The binder covered a surface of a DUF1905 domain-containing protein from Alphaproteobacteria that took in its N-terminal segment, the strand following it, a nearby helix with its flanking loops, and part of a later strand. Aromatic side chains and prolines lay there among several glutamates.

Target sequence: MAFFPYAFEGAVVHHDLGGMIYTAIFLPDELAAELPFDGPRLRATGEVNDVAFAAAWQPSRGRWYMMLSKKLLRDAGLAVGDVAEVRFRIEPTDQVDAHPDIERALDADDALRRAWDALTPGKRRGWTHRVGSAKTAPTRLKRLVELTSALSGGPDPFARRSKA

Starting antibody Fv, with each chain numbered sequentially: VH: QVQLVQSGAEVKKPGSSVKVSCKASGGDTSVANISWVRQAPGQGLEWMGGIVGKSRTTNYAQKFQGRVTITADESTSTAYMELSSLRSEDTAVYYCARAMPFFSLSTGLLLLYLAIWGQGTTVTVSS VL: QSALTQPASVSASPGQSITISCTGTSSDVGRGSIRSWYQQHPGKAPKLLIFDVSKRPSGVSHRFSGSKSGNTASLTISGLQAEDEADYYCASEPELGVHVFGTGTKVTVL

Co-folded model of the target and the binder:
Amino acid sequence: MAFFPYAFEGAVVHHDLGGMIYTAIFLPDELAAELPFDGPRLRATGEVNDVAFAAAWQPSRGRWYMMLSKKLLRDAGLAVGDVAEVRFRIEPTDQVDAHPDIERALDADDALRRAWDALTPGKRRGWTHRVGSAKTAPTRLKRLVELTSALSGGPDPFARRSKA
Amino acid sequence: QVQLVQSGAEVKKPGSSVKVSCKASGGDTSVANISWVRQAPGQGLEWMGGIVGKSRTTNYAQKFQGRVTITADESTSTAYMELSSLRSEDTAVYYCARAMPFFSLSTGLLLLYLAIWGQGTTVTVSS
Amino acid sequence: QSALTQPASVSASPGQSITISCTGTSSDVGRGSIRSWYQQHPGKAPKLLIFDVSKRPSGVSHRFSGSKSGNTASLTISGLQAEDEADYYCASEPELGVHVFGTGTKVTVL
């Protein structure tokens, strides 16, 4: 059973962002005051009406909101105007530990370290997963070489995947 | 999973003090919202006090005011409860519990529910 | 004191439903309303069973349901099973981070 240290009820609403209308839920100000917001967004995992999600709290005019996908709404049985129960924890999205083999390669080469640090957190997570999911050491080395080549200006095999 | 692991059982003499620790581990290890609850043999649950939020505001049940001190150390993810001037009536199991803050839309209030409990620490006070 | 009153014991046979009442004072209608229930098996720590009157934490069976009317809260256990034999405590939070427990109810499965 997963523990979620924060919970609230909130209304599912339309949220207009420059003429684009999204379905969202806003974090109550009382609960937001207890959260460690010190950046432009805060990644969270949790449940909306017992349906799992991974998403981010984003700022809007002094408040925080989370977009709700059509899939999440359908699976949770929610529509605009409904009240949802949200439970979540904060995830360290900007402090992603790389795989040990990646860290060793970066420790050995300052240029690789700088290129790695310039990646988005999403790309760092993607490479960490690709290297770490290798079932054998030869495959892991091959994927590590793919990474170091991409960081050195070579082809990036994740370019299409990273845009998703 | 988050777990709260408490220090081991204690046997104490009347008039002494006991300090029980409660360490959070496994995921979110914050100790910002910890309560202490005791249970004497064959009796119900009795809230003693707690520490709340980033402000570290402490509240104590009137019965224990002046005898109980609750502290928390975020750097070690450990909360503490110290009970002084022990009496035989203080023989009990002492629990720490971590609250889940919940915003209730119907009331507009932030409420704390004791969602994760430590295993309990038996304190026996014998003359 | 602000103790919440519960019956000392309730018993029923497997498959039956039971309801445990929890009554506060007339002043227990605002923030101090009864909103949570805890289950405690012998020798174990309490576990949060119900919060915000009727909500279940993840992993709590739908056989447990909560309700409230005025200063009285109720916990209903449907389809009673042997594993439900435990002590049950209601609770309120009259001030932020201040908790009051009920007197406790022992449920016996016959």
């Amino acid at each position: 059973m997963a523990f979620f240290p924060y919970a609230f009820e909130g209304a599912v609403v339309h949220h207009d962002l420059g003429g684009m209308i999204y379905t969202a839920i806003f974090l109550p100000d009382e609960l937001a005051a207890e959260l460690p917001f010190d950046g432009p967004r805060l990644r969270a995992t949790g449940e909306v009406n017992d349906v799992a999600f991974a998403a981010a709290w984003q700022p809007s005019r002094g408040r925080w909101y989370m977009m709700l996908s059509k899939k999440l709404l359908r699976d949770a049985g929610l529509a605009v105007g409904d009240v949802a129960e949200v439970r979540f924890r904060i995830e360290p999205t900007d402090q992603v530990d790389a795989h040990p083999d990646i860290e060793r390669a970066l420790d050995a080469d300052d240029a690789l370290r700088r290129a790695w640090d310039a990646l988005t957190p999403g790309k760092r997570r993607g490479w960490t997963h690709r290297v770490g999911s290798a079932k054998t050491a030869p495959t892991r080395l091959k994927r590590l070489v793919e990474l170091t080549s991409a960081l050195s200006g070579g082809p990036d095999p994740f370019a299409r995947r990273s845009k998703a | 999973q988050v777990q709260l692991v408490q220090s081991g059982a204690e046997v104490k003499k009347p008039g002494s003090s006991v300090k029980v620790s409660c360490k959070a581990s496994g995921g979110d290890t914050s100790v910002a919202n910890i309560s202490w609850v005791r249970q004497a043999p064959g009796q119900g649950l009795e809230w003693m006090g707690g520490i709340v939020g980033k402000s570290r505001t402490t509240n104590y049940a009137q019965k224990f005011q002046g005898r109980v001190t609750i502290t928390a150390d975020e750097s070690t993810s450990t909360a503490y409860m110290e009970l002084s001037s022990l009496r035989s009536e203080d023989t009990a199991v002492y629990y720490c519990a971590r609250a889940m803050p919940f915003f209730s839309l119907s009331t507009g209030l932030l409420l704390l529910y004791l969602a994760i409990w430590g295993q309990g620490t038996t304190v026996t006070v014998s003359s | 004191q602000s103790a919440l009153t519960q019956p000392a014991s309730v018993s029923a046979s497997p498959g039956q439903s039971i309801t445990i009442s929890c009554t506060g004072t007339s002043s227990d209608v605002g923030r101090g309303s009864i909103r949570s229930w805890y289950q405690q098996h012998p020798g174990k720590a309490p576990k949060l069973l119900i919060f915000d009157v009727s909500k279940r934490p993840s992993g709590v069976s739908h056989r447990f349901s909560g309700s409230k009317s005025g200063n009285t809260a109720s916990l209903t256990i449907s389809g009673l099973q042997a594993e439900d034999e435990a002590d049950y405590y209601c609770a309120s939070e009259p001030e932020l981070g201040v908790h009051v427990f009920g007197t406790g109810t022992k449920v016996t499965v016959l």

All structures and binding outcomes described here were computational estimates, and none was measured.

In the starting model, heavy CDR-H3 ran along the target strand, with heavy Pro101, Phe103 and Leu105 hydrogen bonding through their backbone to target Ala7 and Glu9. Heavy Lys54 touched target Glu34, and light Lys55 formed salt bridges with target Glu9 and Glu85. Each mutant was built on the current lead, initially this design, and compared with it.

With heavy Ser104Thr/Leu105Met and light Ser58Arg, the binder was predicted to grip the target worse. In CDR-H3, Thr104 gained a hydrogen bond to target Glu9, and Met105 extended the leucine's packing to target Gly10 and Ala11. In light CDR-L2, Arg58 replaced a hydrogen bond to target Glu47 with a salt bridge, but also sat near the like charge of target Arg87, which lost its hydrogen bond to the light Arg56 backbone. Repulsion may have outweighed the gains, although no substitution was tested alone.

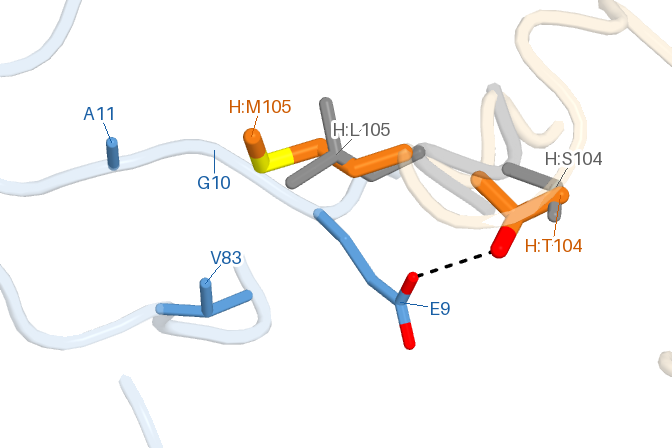
Heavy Leu105Met and Ser104Thr beside target Glu9, Gly10, Ala11 and Val83, with old side chains in gray, new ones in orange and target residues in blue. Only one of the repeated predictions is pictured each time, with dashes for its possible hydrogen bonds; the description keeps to bonds found in a majority of the models.

For the heavy Asp28Phe mutant, computed binding was about as strong as that of the current lead. The CDR-H1 aspartate had only grazed target Pro5, whereas the ring lay against both Phe3 and Pro5. Heavy Ala115 lost contact with target Phe3, however, and light Arg56 and Ser58 each lost a hydrogen bond, so the gains and losses may have cancelled.

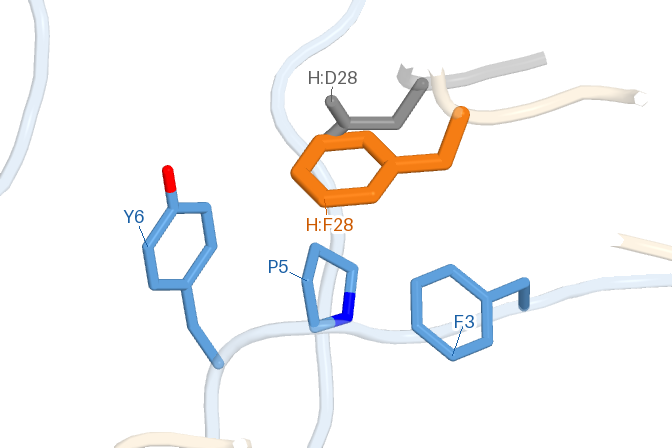
Heavy Asp28Phe with target Phe3, Pro5 and Tyr6.

It seemed from the prediction that heavy Ser104Arg/Leu105Asp with light Ser58Leu bound far less strongly than the current lead. The complex could not be modelled reliably, so the new contacts were unknown. An aspartate where heavy Leu105 had rested on target Glu9 might have been repelled, and leucine could not supply the light Ser58 side chain's hydrogen bond, but both explanations remained conjecture.

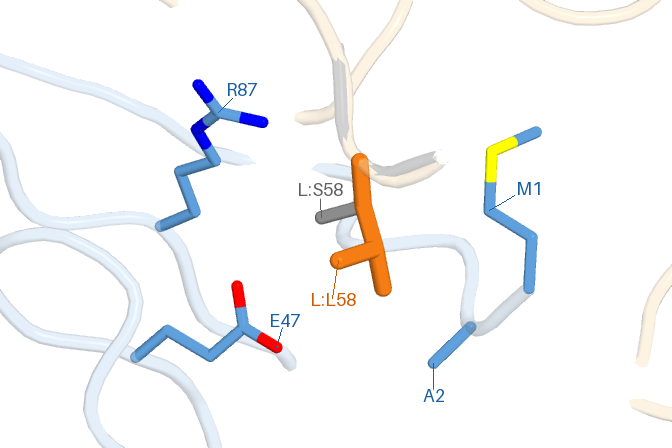
Light Ser58Leu, with the mutant superimposed on the earlier design's pose, near target Met1, Ala2, Glu47 and Arg87.

With heavy Lys54Arg, the modelled grip on the target improved, and this mutant became the current lead. The CDR-H2 lysine had touched target Glu34 and hydrogen bonded to the backbone of Leu35. Arginine kept only the Glu34 contact, and light Ser58 lost its bond to target Glu47. The contacts did not account for the gain.

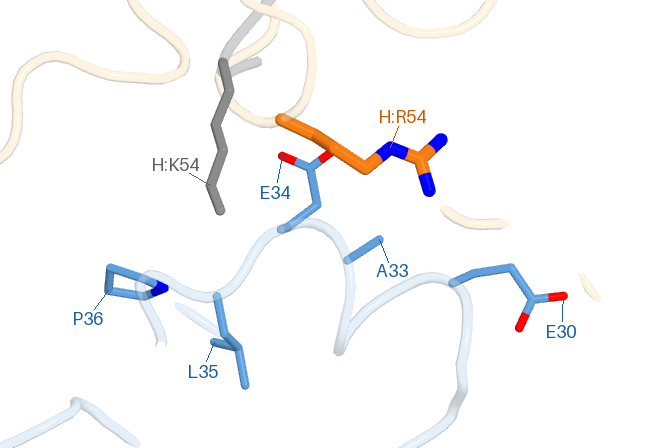
Heavy Lys54Arg with target Glu30, Ala33, Glu34, Leu35 and Pro36.

When heavy Pro101Asn/Ser104Gly/Leu105Val was assessed, predicted binding was stronger than that of the current lead, and all three substitutions were carried forward. Proline had touched target Tyr6 and made a backbone hydrogen bond with Ala7. Asparagine kept both, reached target Leu31, and bonded to the Pro5 backbone through both its main chain and its side chain. Heavy Gly104 made as little contact as the serine, while heavy Val105 kept its hold on target Glu9 but no longer reached Val83. Supplying the backbone NH that proline lacks plausibly improved pairing with the target strand, though the credit belonged to the three together.

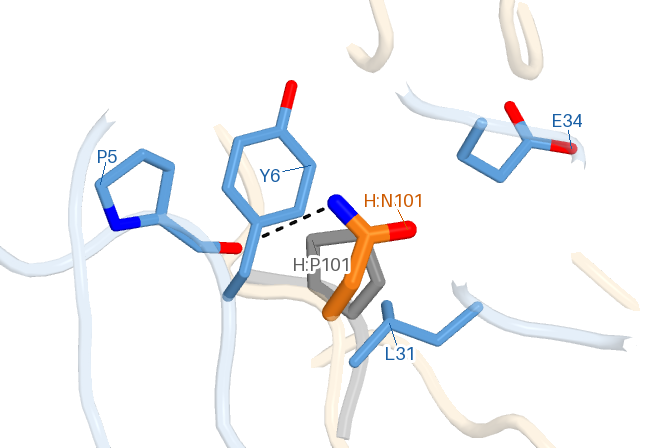
Heavy Pro101Asn with target Pro5, Tyr6, Leu31 and Glu34.

The heavy Asn101Tyr mutant appeared, by computation, to bind far more strongly than the current lead, and took its place. Tyrosine preserved the backbone hydrogen bonds with target Pro5 and Ala7 and the packing against Tyr6 and Leu31. It gave up the asparagine's side-chain bond, but reached target Glu34 and hydrogen bonded to it. Heavy Phe103 and Leu110 also regained contacts, with target Phe8 and Leu31, that the previous step had cost. The ring probably filled the space between strand and helix while presenting its hydroxyl to the glutamate.

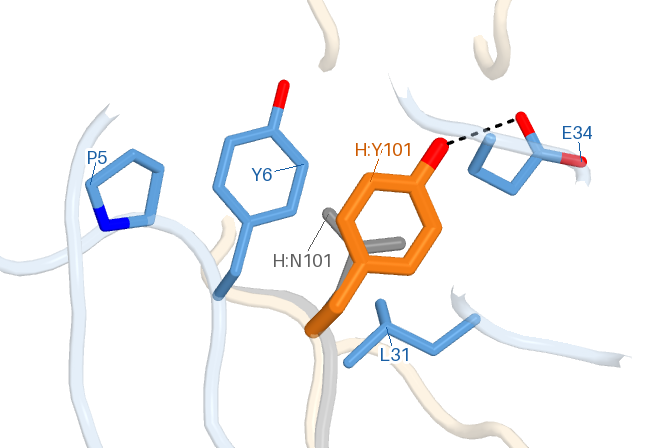
Heavy Asn101Tyr with target Pro5, Tyr6, Leu31 and Glu34.

With heavy Phe102Gly, the binder was expected to hold the target less well. This CDR-H3 ring had lain across target Ala7, Phe8 and Glu9, and glycine kept only a faint contact with Ala7. Light Phe51 gained a contact with target Ala7 and light Lys55 one with Glu9, but these apparently could not replace the lost ring.

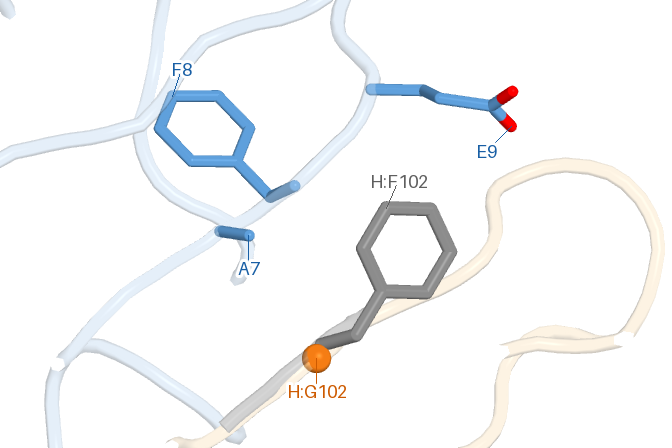
Heavy Phe102Gly with target Ala7, Phe8 and Glu9.

For heavy Val105Lys, predicted binding roughly matched the current lead. Lysine retained the backbone hydrogen bond and packing with target Glu9 and added a contact with Val83. It formed no salt bridge despite the neighboring acid, which suggested that the main chain supplied the useful interaction here. Valine was retained.

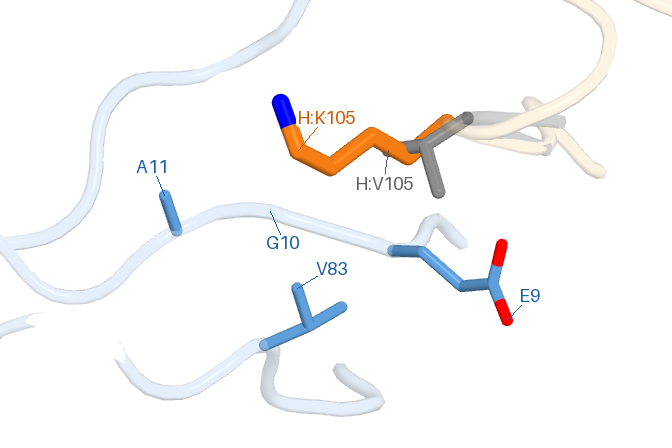
Heavy Val105Lys with target Glu9, Gly10, Ala11 and Val83.

In the model, heavy Phe102Ile seemed to bind far less strongly than the current lead. Isoleucine scarcely reached target Ala7 and did not reproduce the ring's contacts with Phe8 and Glu9. Heavy Phe103 and Val105 also lost their backbone hydrogen bonds to target Glu9. Hydrophobicity alone was therefore not enough. The branched side chain may have disturbed the strand pairing, which would explain why it fared worse than glycine.

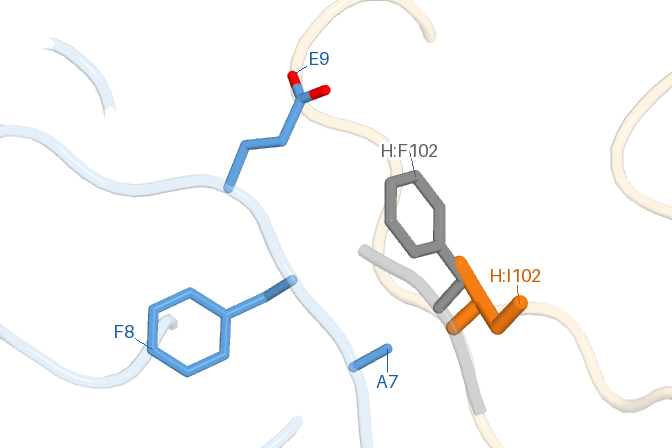
Heavy Phe102Ile with target Ala7, Phe8 and Glu9.

With heavy Tyr101Val/Phe103Pro/Val105Arg, the predicted grip was far worse. Val101 kept its backbone bonds but no longer reached target Glu34. Pro103 still touched target Phe8, Pro28 and Glu30, and added Leu31, yet lost the phenylalanine's backbone bonds with Ala7 and Glu9. Arg105 exchanged its backbone bond to target Glu9 for a salt bridge. The loss of strand pairing was a likely cause, though the substitutions' shares could not be separated.

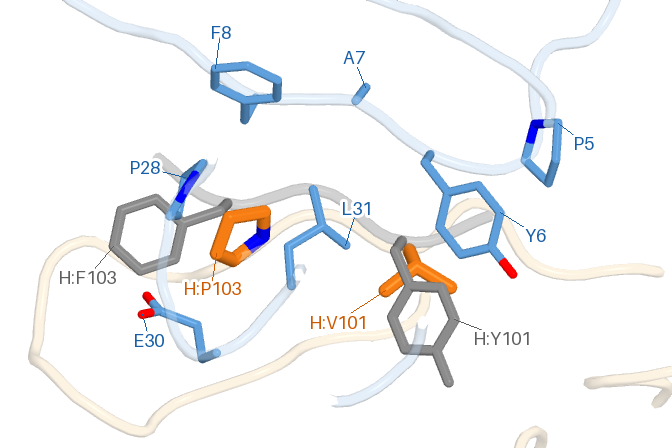
Heavy Tyr101Val and Phe103Pro with target Pro5, Tyr6, Ala7, Phe8, Pro28, Glu30 and Leu31.

Binding of the light Ser58Tyr mutant was computed to be about equal to that of the current lead. By this stage the serine touched only target Met1, and tyrosine did the same. The larger ring found no further partner, and serine stayed.

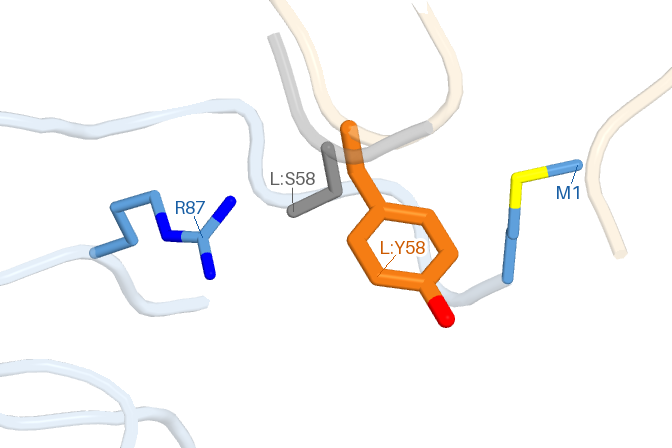
Light Ser58Tyr with target Met1 and Arg87.

The prediction suggested that heavy Tyr101Ile bound far less strongly than the current lead. Isoleucine kept the backbone bonds and still touched target Tyr6, Leu31 and Glu34, but could not hydrogen bond to the glutamate. Heavy Phe103 lost its contact with target Phe8 and its backbone bond with Glu9, and heavy Met100 came away from target Phe3. Tyrosine thus seemed to help seat the neighboring loop residues as well as making its own contacts.

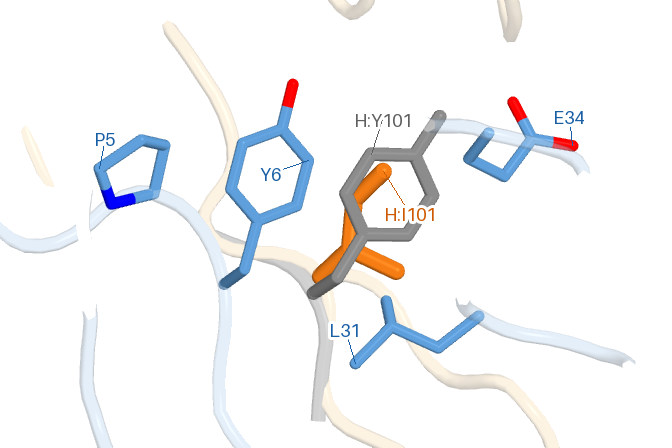
Heavy Tyr101Ile with target Pro5, Tyr6, Leu31 and Glu34.

With heavy Arg54Ile, the binder was predicted to grip about as well as before. In the current lead, the arginine now lay against target Glu34, Leu35 and Pro36, bonding to Glu34 through its own backbone and to the Leu35 backbone through its side chain. Isoleucine lost both interactions with Leu35 and kept the rest, so a positive charge appeared dispensable here.

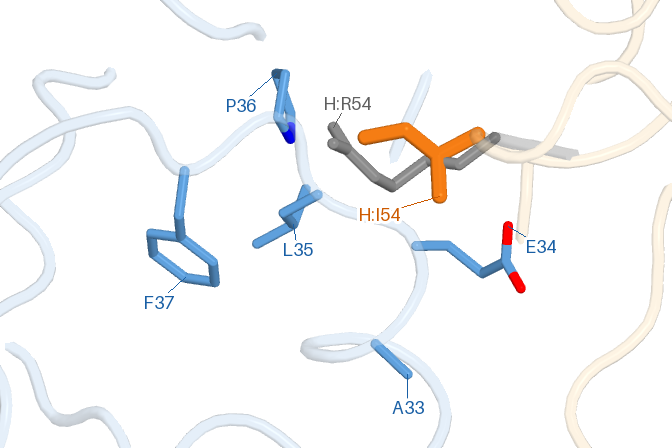
Heavy Arg54Ile with target Ala33, Glu34, Leu35, Pro36 and Phe37.

For heavy Tyr101Pro, which restored the starting residue, computed binding fell far below that of the current lead. Proline touched target Tyr6 and Leu31 and kept the backbone bond with Ala7, but lost the bond with Pro5 and all contact with Glu34. Heavy Arg54 also loosened from target Glu34 and Leu35. This supported the inference that the position benefited from both a backbone NH and the tyrosine side chain.

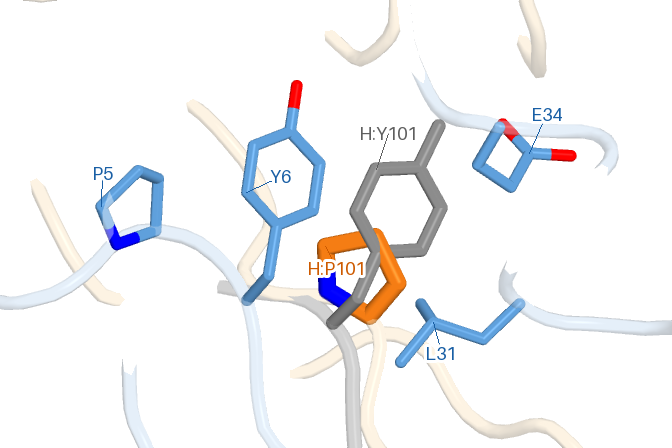
Heavy Tyr101Pro with target Pro5, Tyr6, Leu31 and Glu34.

The heavy Arg54Leu mutant seemed, as modelled, to bind about as strongly as the current lead. Leucine rested on target Glu34, Leu35 and Pro36 but made neither of the arginine's hydrogen bonds, implying that those bonds contributed little.

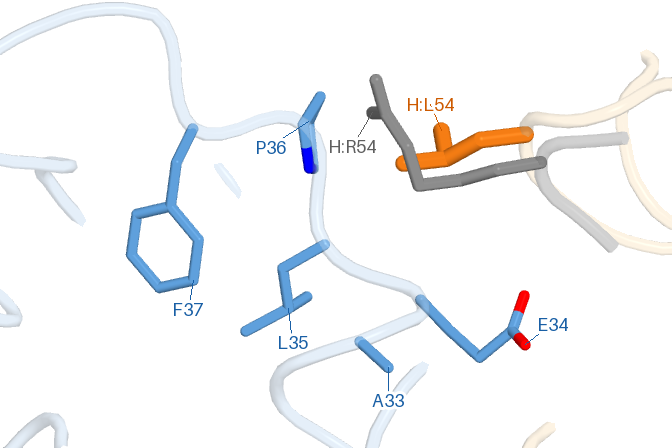
Heavy Arg54Leu with target Ala33, Glu34, Leu35, Pro36 and Phe37.

With heavy Arg54Lys, the predicted grip was again about the same. Lysine kept both hydrogen bonds but packed only against target Glu34, and light Lys55 lost its salt bridge with target Glu85. Arginine stayed, although its earlier advantage over lysine did not recur with the altered CDR-H3.

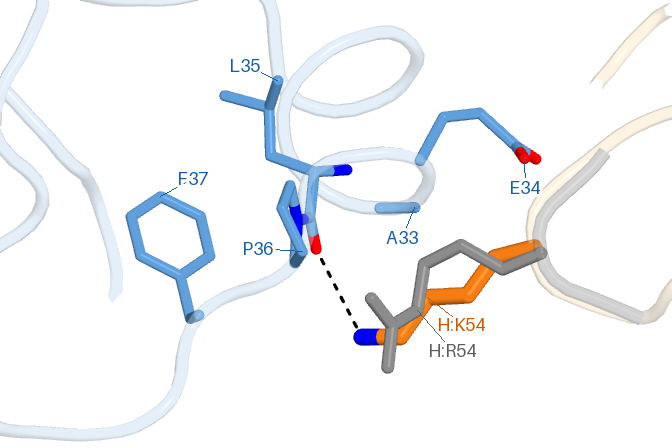
Heavy Arg54Lys with target Ala33, Glu34, Leu35, Pro36 and Phe37.

When heavy Tyr101Arg/Phe103Lys/Ala115Ile was assessed, predicted binding was far weaker than that of the current lead. Arg101 and Lys103 kept their backbone bonds and formed salt bridges with target Glu34 and Glu30, respectively, but Arg101 lost contact with Leu31 and Lys103 with Phe8. Heavy Ile115 touched target Phe3, as alanine had. Exposed salt bridges pay a cost in desolvation and were probably poor replacements for aromatic packing, though the triple mutant isolated no single cause.

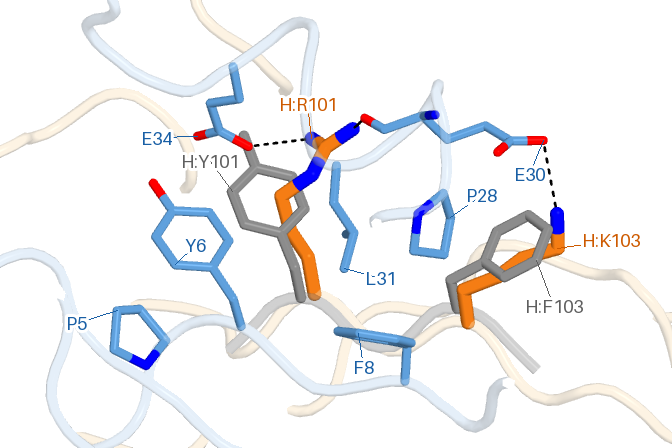
Heavy Tyr101Arg and Phe103Lys with target Pro5, Tyr6, Phe8, Pro28, Glu30, Leu31 and Glu34.

The best design overall carried heavy Lys54Arg/Pro101Tyr/Ser104Gly/Leu105Val and an unchanged light chain. Its interface was modelled with confidence, and it was predicted to bind far more strongly than the starting antibody.

Final sequence: VH: QVQLVQSGAEVKKPGSSVKVSCKASGGDTSVANISWVRQAPGQGLEWMGGIVGRSRTTNYAQKFQGRVTITADESTSTAYMELSSLRSEDTAVYYCARAMYFFGVSTGLLLLYLAIWGQGTTVTVSS VL: QSALTQPASVSASPGQSITISCTGTSSDVGRGSIRSWYQQHPGKAPKLLIFDVSKRPSGVSHRFSGSKSGNTASLTISGLQAEDEADYYCASEPELGVHVFGTGTKVTVL

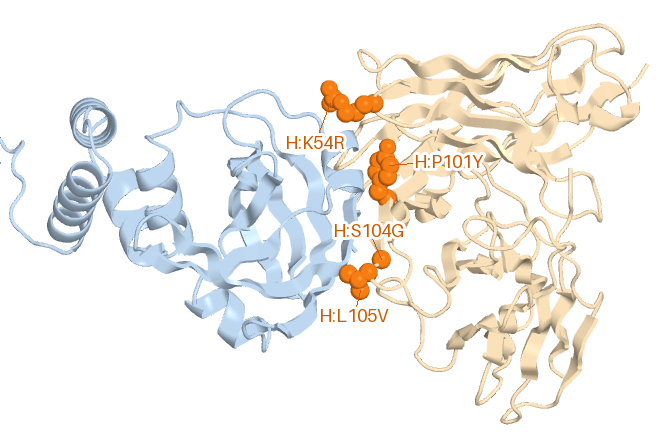
The whole final complex, with the target in pale blue, the binder in pale orange and side chains that differ from the start as orange spheres.

The predictions favored a CDR-H3 that paired its backbone with target Pro5, Ala7 and Glu9 and carried three consecutive aromatic residues. Heavy position 101 did best with tyrosine, packed against target Tyr6 and Leu31 and hydrogen bonded to Glu34. Heavy 102 favored phenylalanine across target Ala7, Phe8 and Glu9. Heavy Phe103 paired with the strand and covered target Phe8, Pro28 and Glu30, although it was only ever replaced alongside other substitutions. Around this core, heavy Val2, Arg98, Met100, Ala115 and Ile116 gathered on target Phe3, and light Lys55 bridged target Glu9 and Glu85.

The periphery was more tolerant. Heavy 54 accepted arginine, lysine, leucine or isoleucine in the final background, heavy 105 valine or lysine, and light 58 serine or tyrosine. The predictions argued against smaller or aliphatic replacements at heavy 101 and 102, proline within the paired stretch, and trading aromatic packing for salt bridges to the target's glutamates.